Nanobody design against a BolA family transcriptional regulator

Target, a BolA family transcriptional regulator from Gammaproteobacteria: MSIQQSINASLKESFNPTELIIKNQSHLHKNHDEYRENSHFSVTIVSKCFEGISRINRHKMVYNSLRALLKKNIHALKIKAMTPQEYS

Starting nanobody, numbered sequentially along the chain: QVQLVEYGGGSVQAGGYLRLSCVASGSTFTIIYNGWYRQAPGKERELVASITDDGSTDYADSVKGRFTISRDNAKNTVYLQMNSLKPEDTAVYYCAAIVFRDELSLYWGQGTQVTVSS

All structures and binding outcomes here were predicted by computation, and none was measured.

1. Changing the starting binder by F100→Y + L104→P + S105→R was predicted to be strongly deleterious. In CDR3, F100 had rested against target R55, I56 and H59, while L104 had contacted target H59, Y63 and I79 and made a backbone hydrogen bond with I79. No reliable pose emerged. Proline lacks an amide hydrogen and may have disrupted that pairing. The starting design remained the reference.

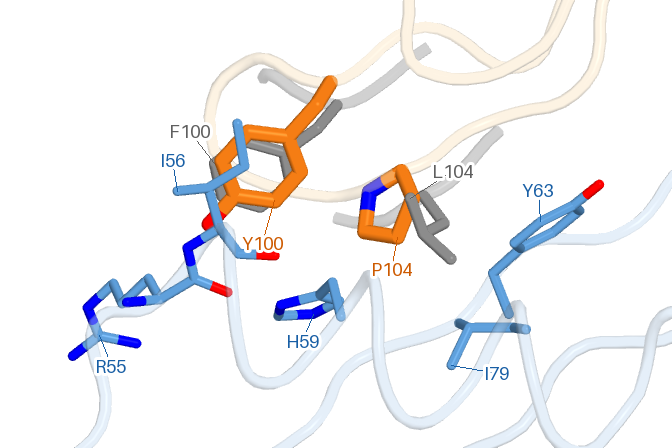
Binder changes L104→P + F100→Y are overlaid on the earlier pose, with old side chains gray, new ones orange, and target R55, I56, H59, Y63 and I79 blue. The close-ups each come from a single predicted structure, whose polar contacts are dashed; the discussion ignores those that don't recur across predictions.

2. The design with F100→L + L104→Y + L106→V was expected to be a much weaker binder. Both original leucines had bonded through their backbones to a target strand, L104 with I79 and L106 with L77. The variant could not be placed with confidence, perhaps because the new side-chain shapes disturbed this pairing.

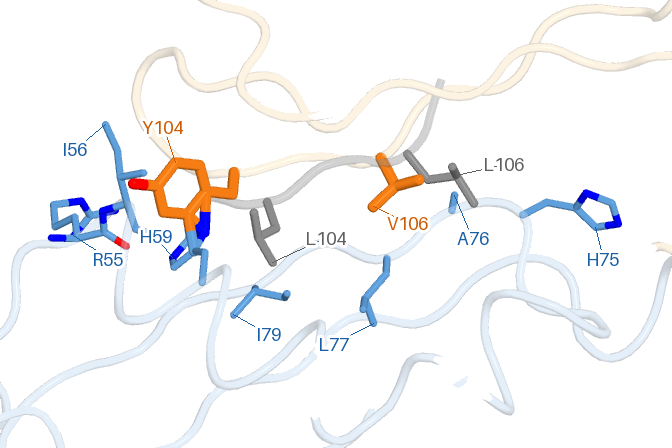
Binder changes L104→Y + L106→V are shown near target H59, L77 and I79.

3. For D58→G + S105→P, the predicted effect was strongly negative. Binder D58 in CDR2 had formed a salt bridge with target K71, whereas S105 had only grazed target L77 and K78. The pose became uncertain. Either the lost charge or a proline between the strand-pairing leucines could have been responsible.

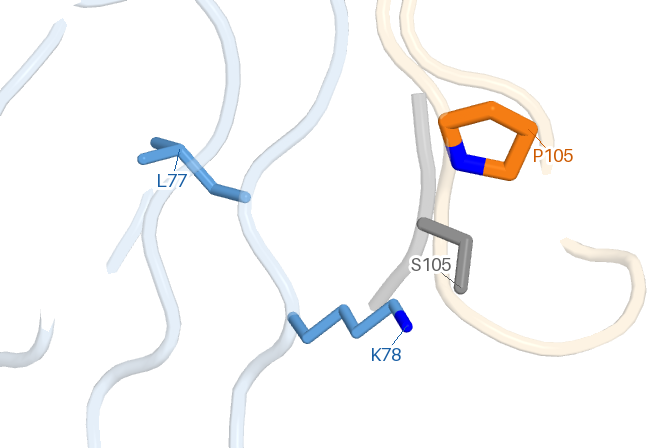
Binder change S105→P is shown beside target L77 and K78.

4. With L104→N + S105→R + L106→Y, the modelled interface deteriorated sharply. These changes replaced the whole stretch running along target L77 to I79, and no dependable pose remained. All three new residues can make backbone hydrogen bonds, which suggested that the side chains also mattered.

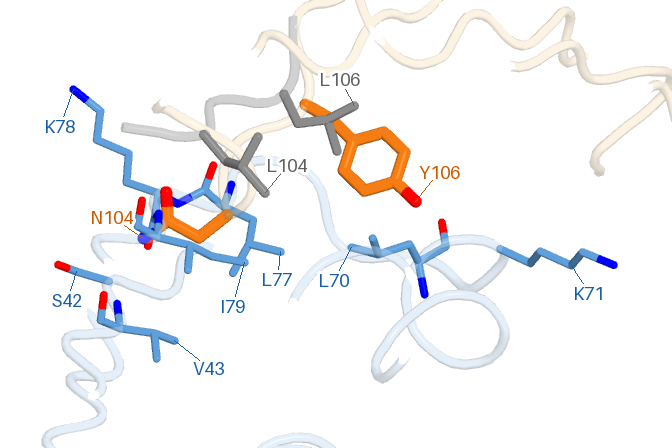
Binder changes L104→N + L106→Y are overlaid on the earlier pose near target L70, L77, K78 and I79.

5. T30→I + S105→I was predicted to be beneficial, and this design became the reference. In CDR1, I30 kept threonine's contact with target I56. Binder I105 packed against target K78, which serine had hardly reached, and binder L106 gained packing with target L77. Isoleucine favors strand conformations and can cover lysine's hydrocarbon stem, a plausible explanation, although neither change was tested alone.

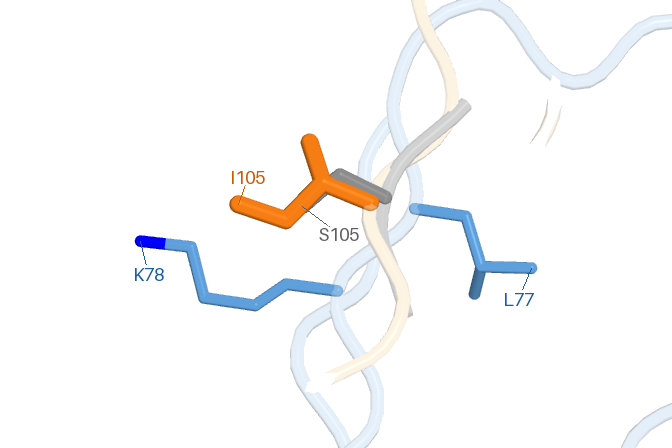
Binder change S105→I is shown with target L77 and K78.

6. Y33→L + L106→Y was expected to give a far weaker binder than the new reference. Binder Y33 had leaned on target Y63, and L106 had both packed and paired with target L77. With no trustworthy pose, the loss of a ring at 33 could not be distinguished from possible crowding at 106.

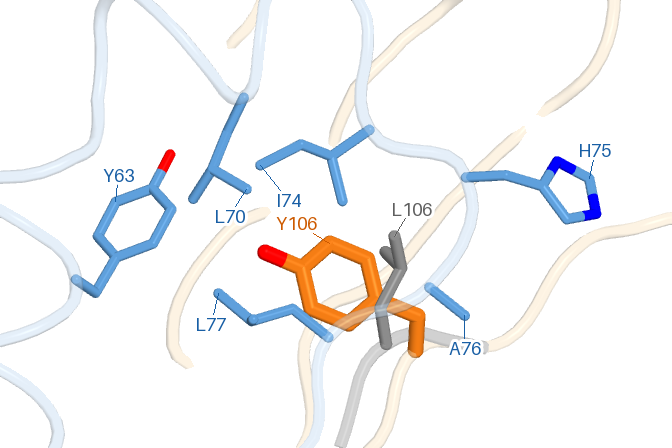
Binder change L106→Y appears among target Y63, L70, I74 and L77.

7. The predicted effect of I32→W + D53→N was strongly negative. Tryptophan kept isoleucine's contacts with target K60 and Y63 and added I56 and H59, but neutral N53 lost the salt bridge to K60. The pose shifted, separating binder I30 from target I56 and breaking the bonds between binder D102 and target K80. Broader contact at one position apparently did not repay those losses.

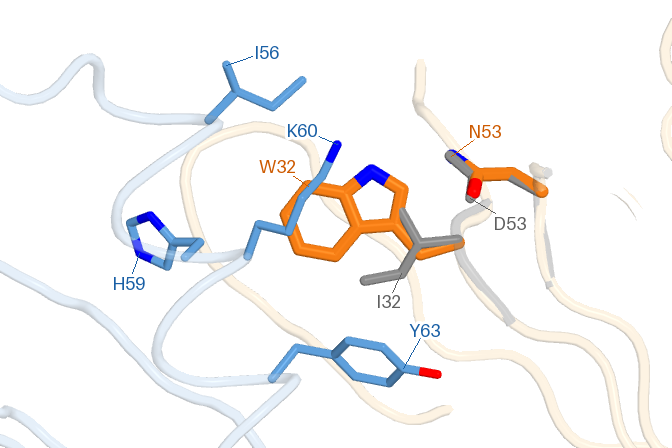
Binder changes I32→W + D53→N are shown with target I56, H59, K60 and Y63, with the old binder overlaid on the new pose.

8. With Y33→W + T52→V, the modelled interface improved, and both changes were carried forward. Binder W33 still packed against target Y63, now also hydrogen-bonding to it and reaching target L70. V52, like threonine, only brushed Y63. The larger indole therefore seemed the likelier contributor. The gain came even though target K71 lost its packing with binder L47 and its salt bridge with binder D58.

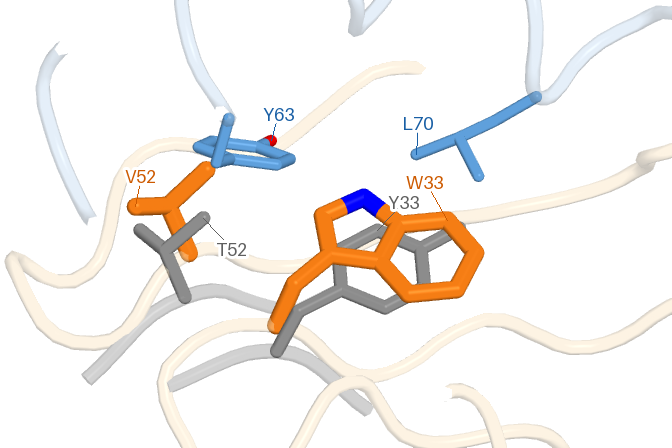
Binder changes Y33→W + T52→V are shown beside target Y63 and L70.

9. N34→T + L104→S was predicted to be highly deleterious. Binder position 34 made no steady target contact before or after. S104 retained the backbone bond to target I79 and hydrogen-bonded to target Y63, but stopped packing against I79. Binder W33 also lost its hold on Y63, and L106 its packing with target L77. A small polar group seemed a poor substitute for leucine, though T34 may have acted indirectly.

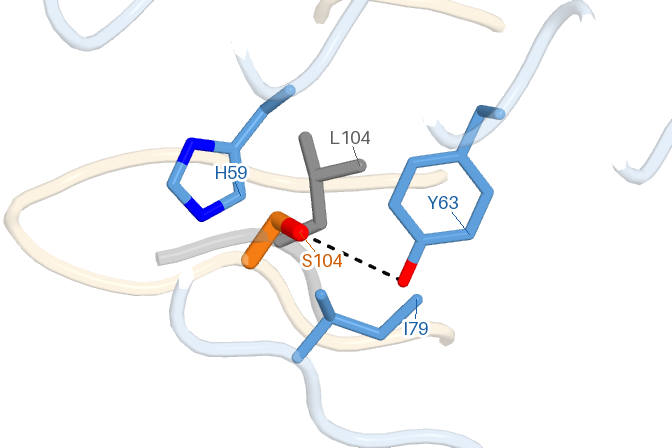
Binder change L104→S is shown with target H59, Y63 and I79.

10. The design carrying F100→Y + L104→A was expected to be a weaker binder. Y100 touched the same target residues as phenylalanine. A104 preserved the backbone pairing with target I79 but no longer packed against it, and binder I32 and W33 both lost contact with target Y63. As with serine, shrinking residue 104 may have unsettled the neighboring CDR1 contacts.

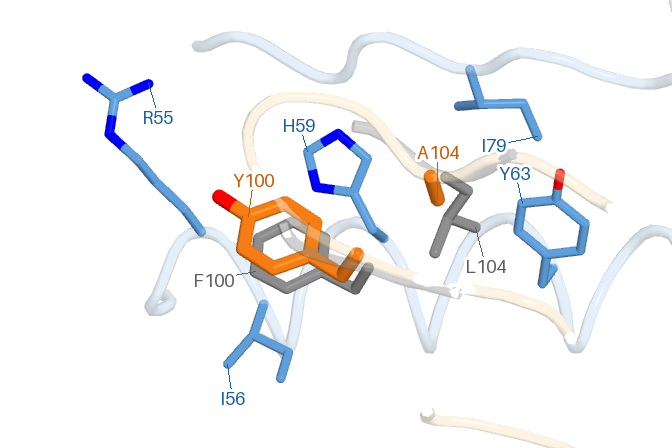
Binder changes L104→A + F100→Y appear with target R55, I56, H59, Y63 and I79.

11. I32→H + D53→K + D102→T had a strongly negative predicted effect. Binder I32 had lain against target K60 and Y63, while salt bridges had joined D53 to target K60 and D102 to target R55 and K80. No convincing pose was found. Removing both acids and putting lysine near K60 probably suited this basic surface poorly.

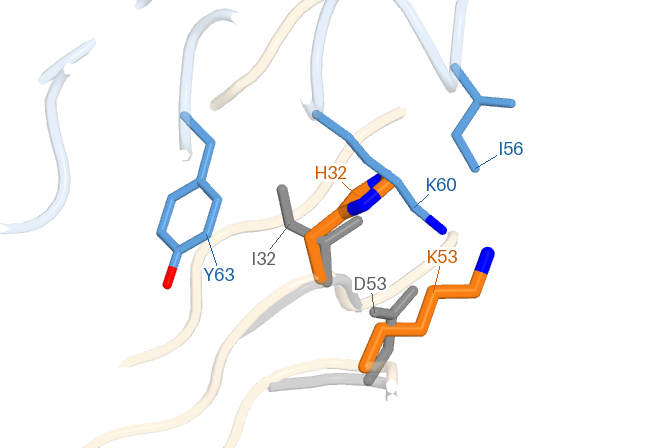
Binder changes I32→H + D53→K are overlaid on the earlier pose beside target I56, K60 and Y63.

12. After F100→L + L106→I, the modelled interface deteriorated greatly. Binder F100 had covered target R55, I56 and H59, and L106 had sat against target L77. The variant had no reliable placement, so contacts could not explain why such conservative changes cost so much.

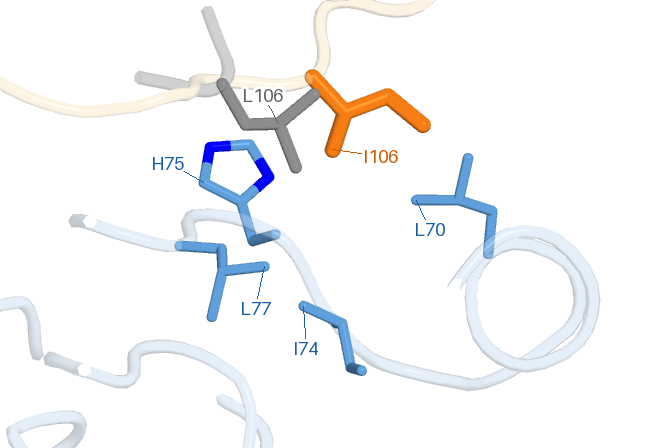
Binder change L106→I is shown among target L70, I74, H75 and L77.

13. I98→L + F100→S + D102→E was expected to give a stronger binder, and this design became the reference. L98 kept isoleucine's contacts with target Y63 and L70. S100 exchanged phenylalanine's broad coverage for packing and a hydrogen bond with target H59, while E102 lost the salt bridges to target R55 and K80. Binder I32, V52 and E103 gained packing with target H59, Y63 and I79, respectively, as binder I32 and L104 gave up Y63. The new hydrogen bond or this repacking may have outweighed the losses.

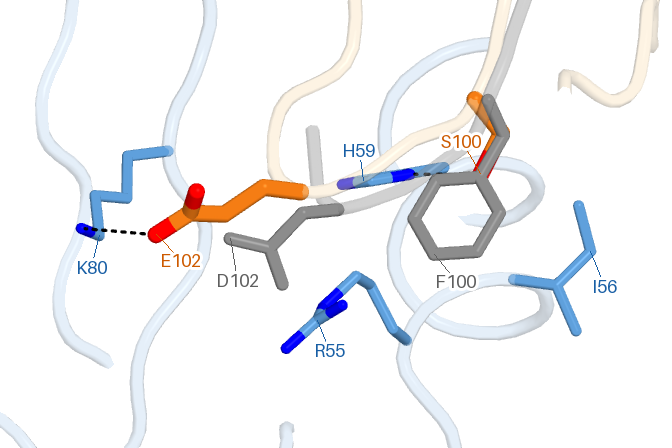
Binder changes F100→S + D102→E are shown with target R55, I56, H59 and K80.

14. D53→A + L98→Y was predicted to be very deleterious. Alanine removed the salt bridge to target K60. Y98 still contacted target Y63 and L70, but binder W33 lost its packing with L70, Y37 its hydrogen bond to the L70 backbone, and V52 its packing with Y63. The ring may have displaced its neighbors, compounding the lost charge.

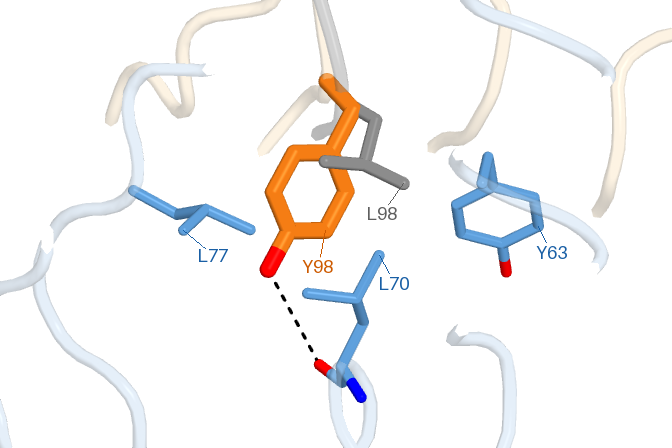
Binder change L98→Y appears beside target Y63, L70 and L77.

15. For D58→Y + L98→F + L104→E, the predicted effect was large and negative. Binder D58 had scarcely touched target K71, but L98 had nestled against target Y63 and L70, and L104 against target H59 and V62. The pose could not be resolved. Extra bulk at 98 and a partly buried charge at 104 were both plausible causes.

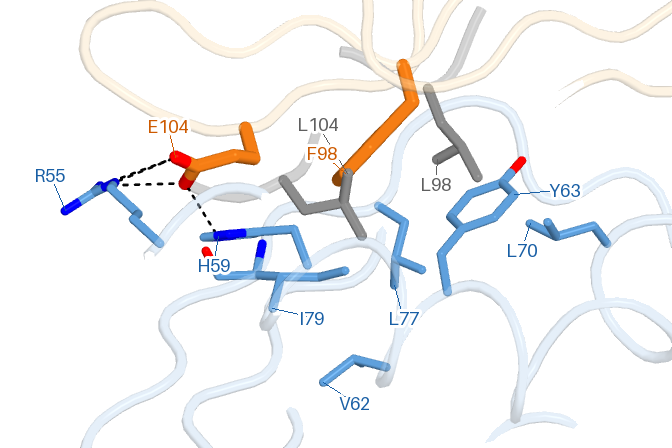
Binder changes L104→E + L98→F are shown near target H59, V62, Y63, L70 and I79.

16. With R101→K + L104→I + I105→D, the modelled interface deteriorated. Binder residue 101 remained peripheral. I104 kept leucine's contacts and added packing with target I79, and D105 gained a salt bridge with target K78, while binder E103 lost contact with I79. These contacts did not readily explain the decline, though aspartate's low strand preference may have contributed.

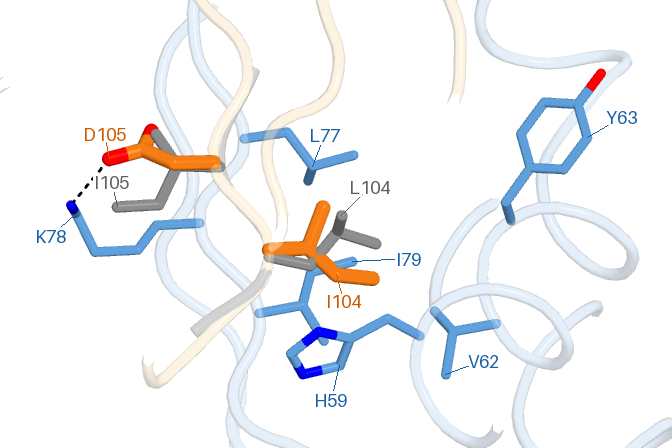
Binder changes L104→I + I105→D are shown with target H59, V62, K78 and I79.

Design 13 was the best overall and was expected to be a much stronger binder than the starting nanobody. It carried T30→I + Y33→W + T52→V + I98→L + F100→S + D102→E + S105→I.

Final sequence: QVQLVEYGGGSVQAGGYLRLSCVASGSTFIIIWNGWYRQAPGKERELVASIVDDGSTDYADSVKGRFTISRDNAKNTVYLQMNSLKPEDTAVYYCAALVSREELILYWGQGTQVTVSS

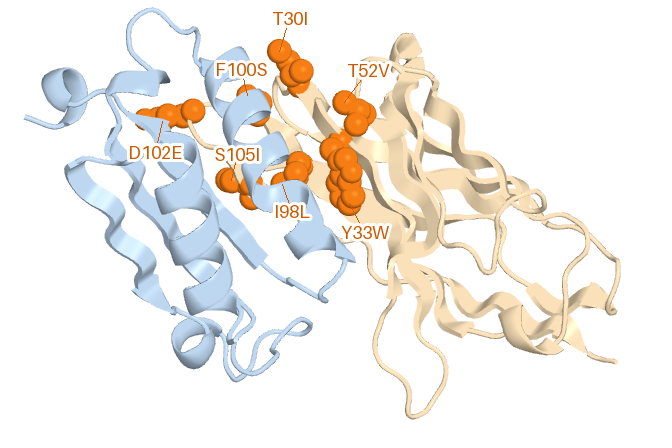
The whole final complex is shown with the target pale blue, the binder pale orange and side chains that differ from the start as orange spheres.

The predictions favored a CDR3 paired with the target strand at L77 to I79, with leucines at binder positions 104 and 106 and isoleucine between them. Binder E103 and W108 flanked this stretch, contacting target K78 to K80 and H75, respectively. Against the target's helical surface, the preferred binder residues were tryptophan at 33 and an aliphatic side chain at 98 for Y63 and L70, serine at 100 for H59, isoleucine at 30 for I56, and isoleucine at 32 with aspartate at 53 for K60. Salt bridges from binder positions 58 and 102 appeared dispensable.

The predictions disfavored designs that replaced binder L104 or L106, removed the acid at 53, put rings at 32 or 98, or introduced proline into the paired stretch. Every design combined several changes, so these preferences for individual positions remained inferences.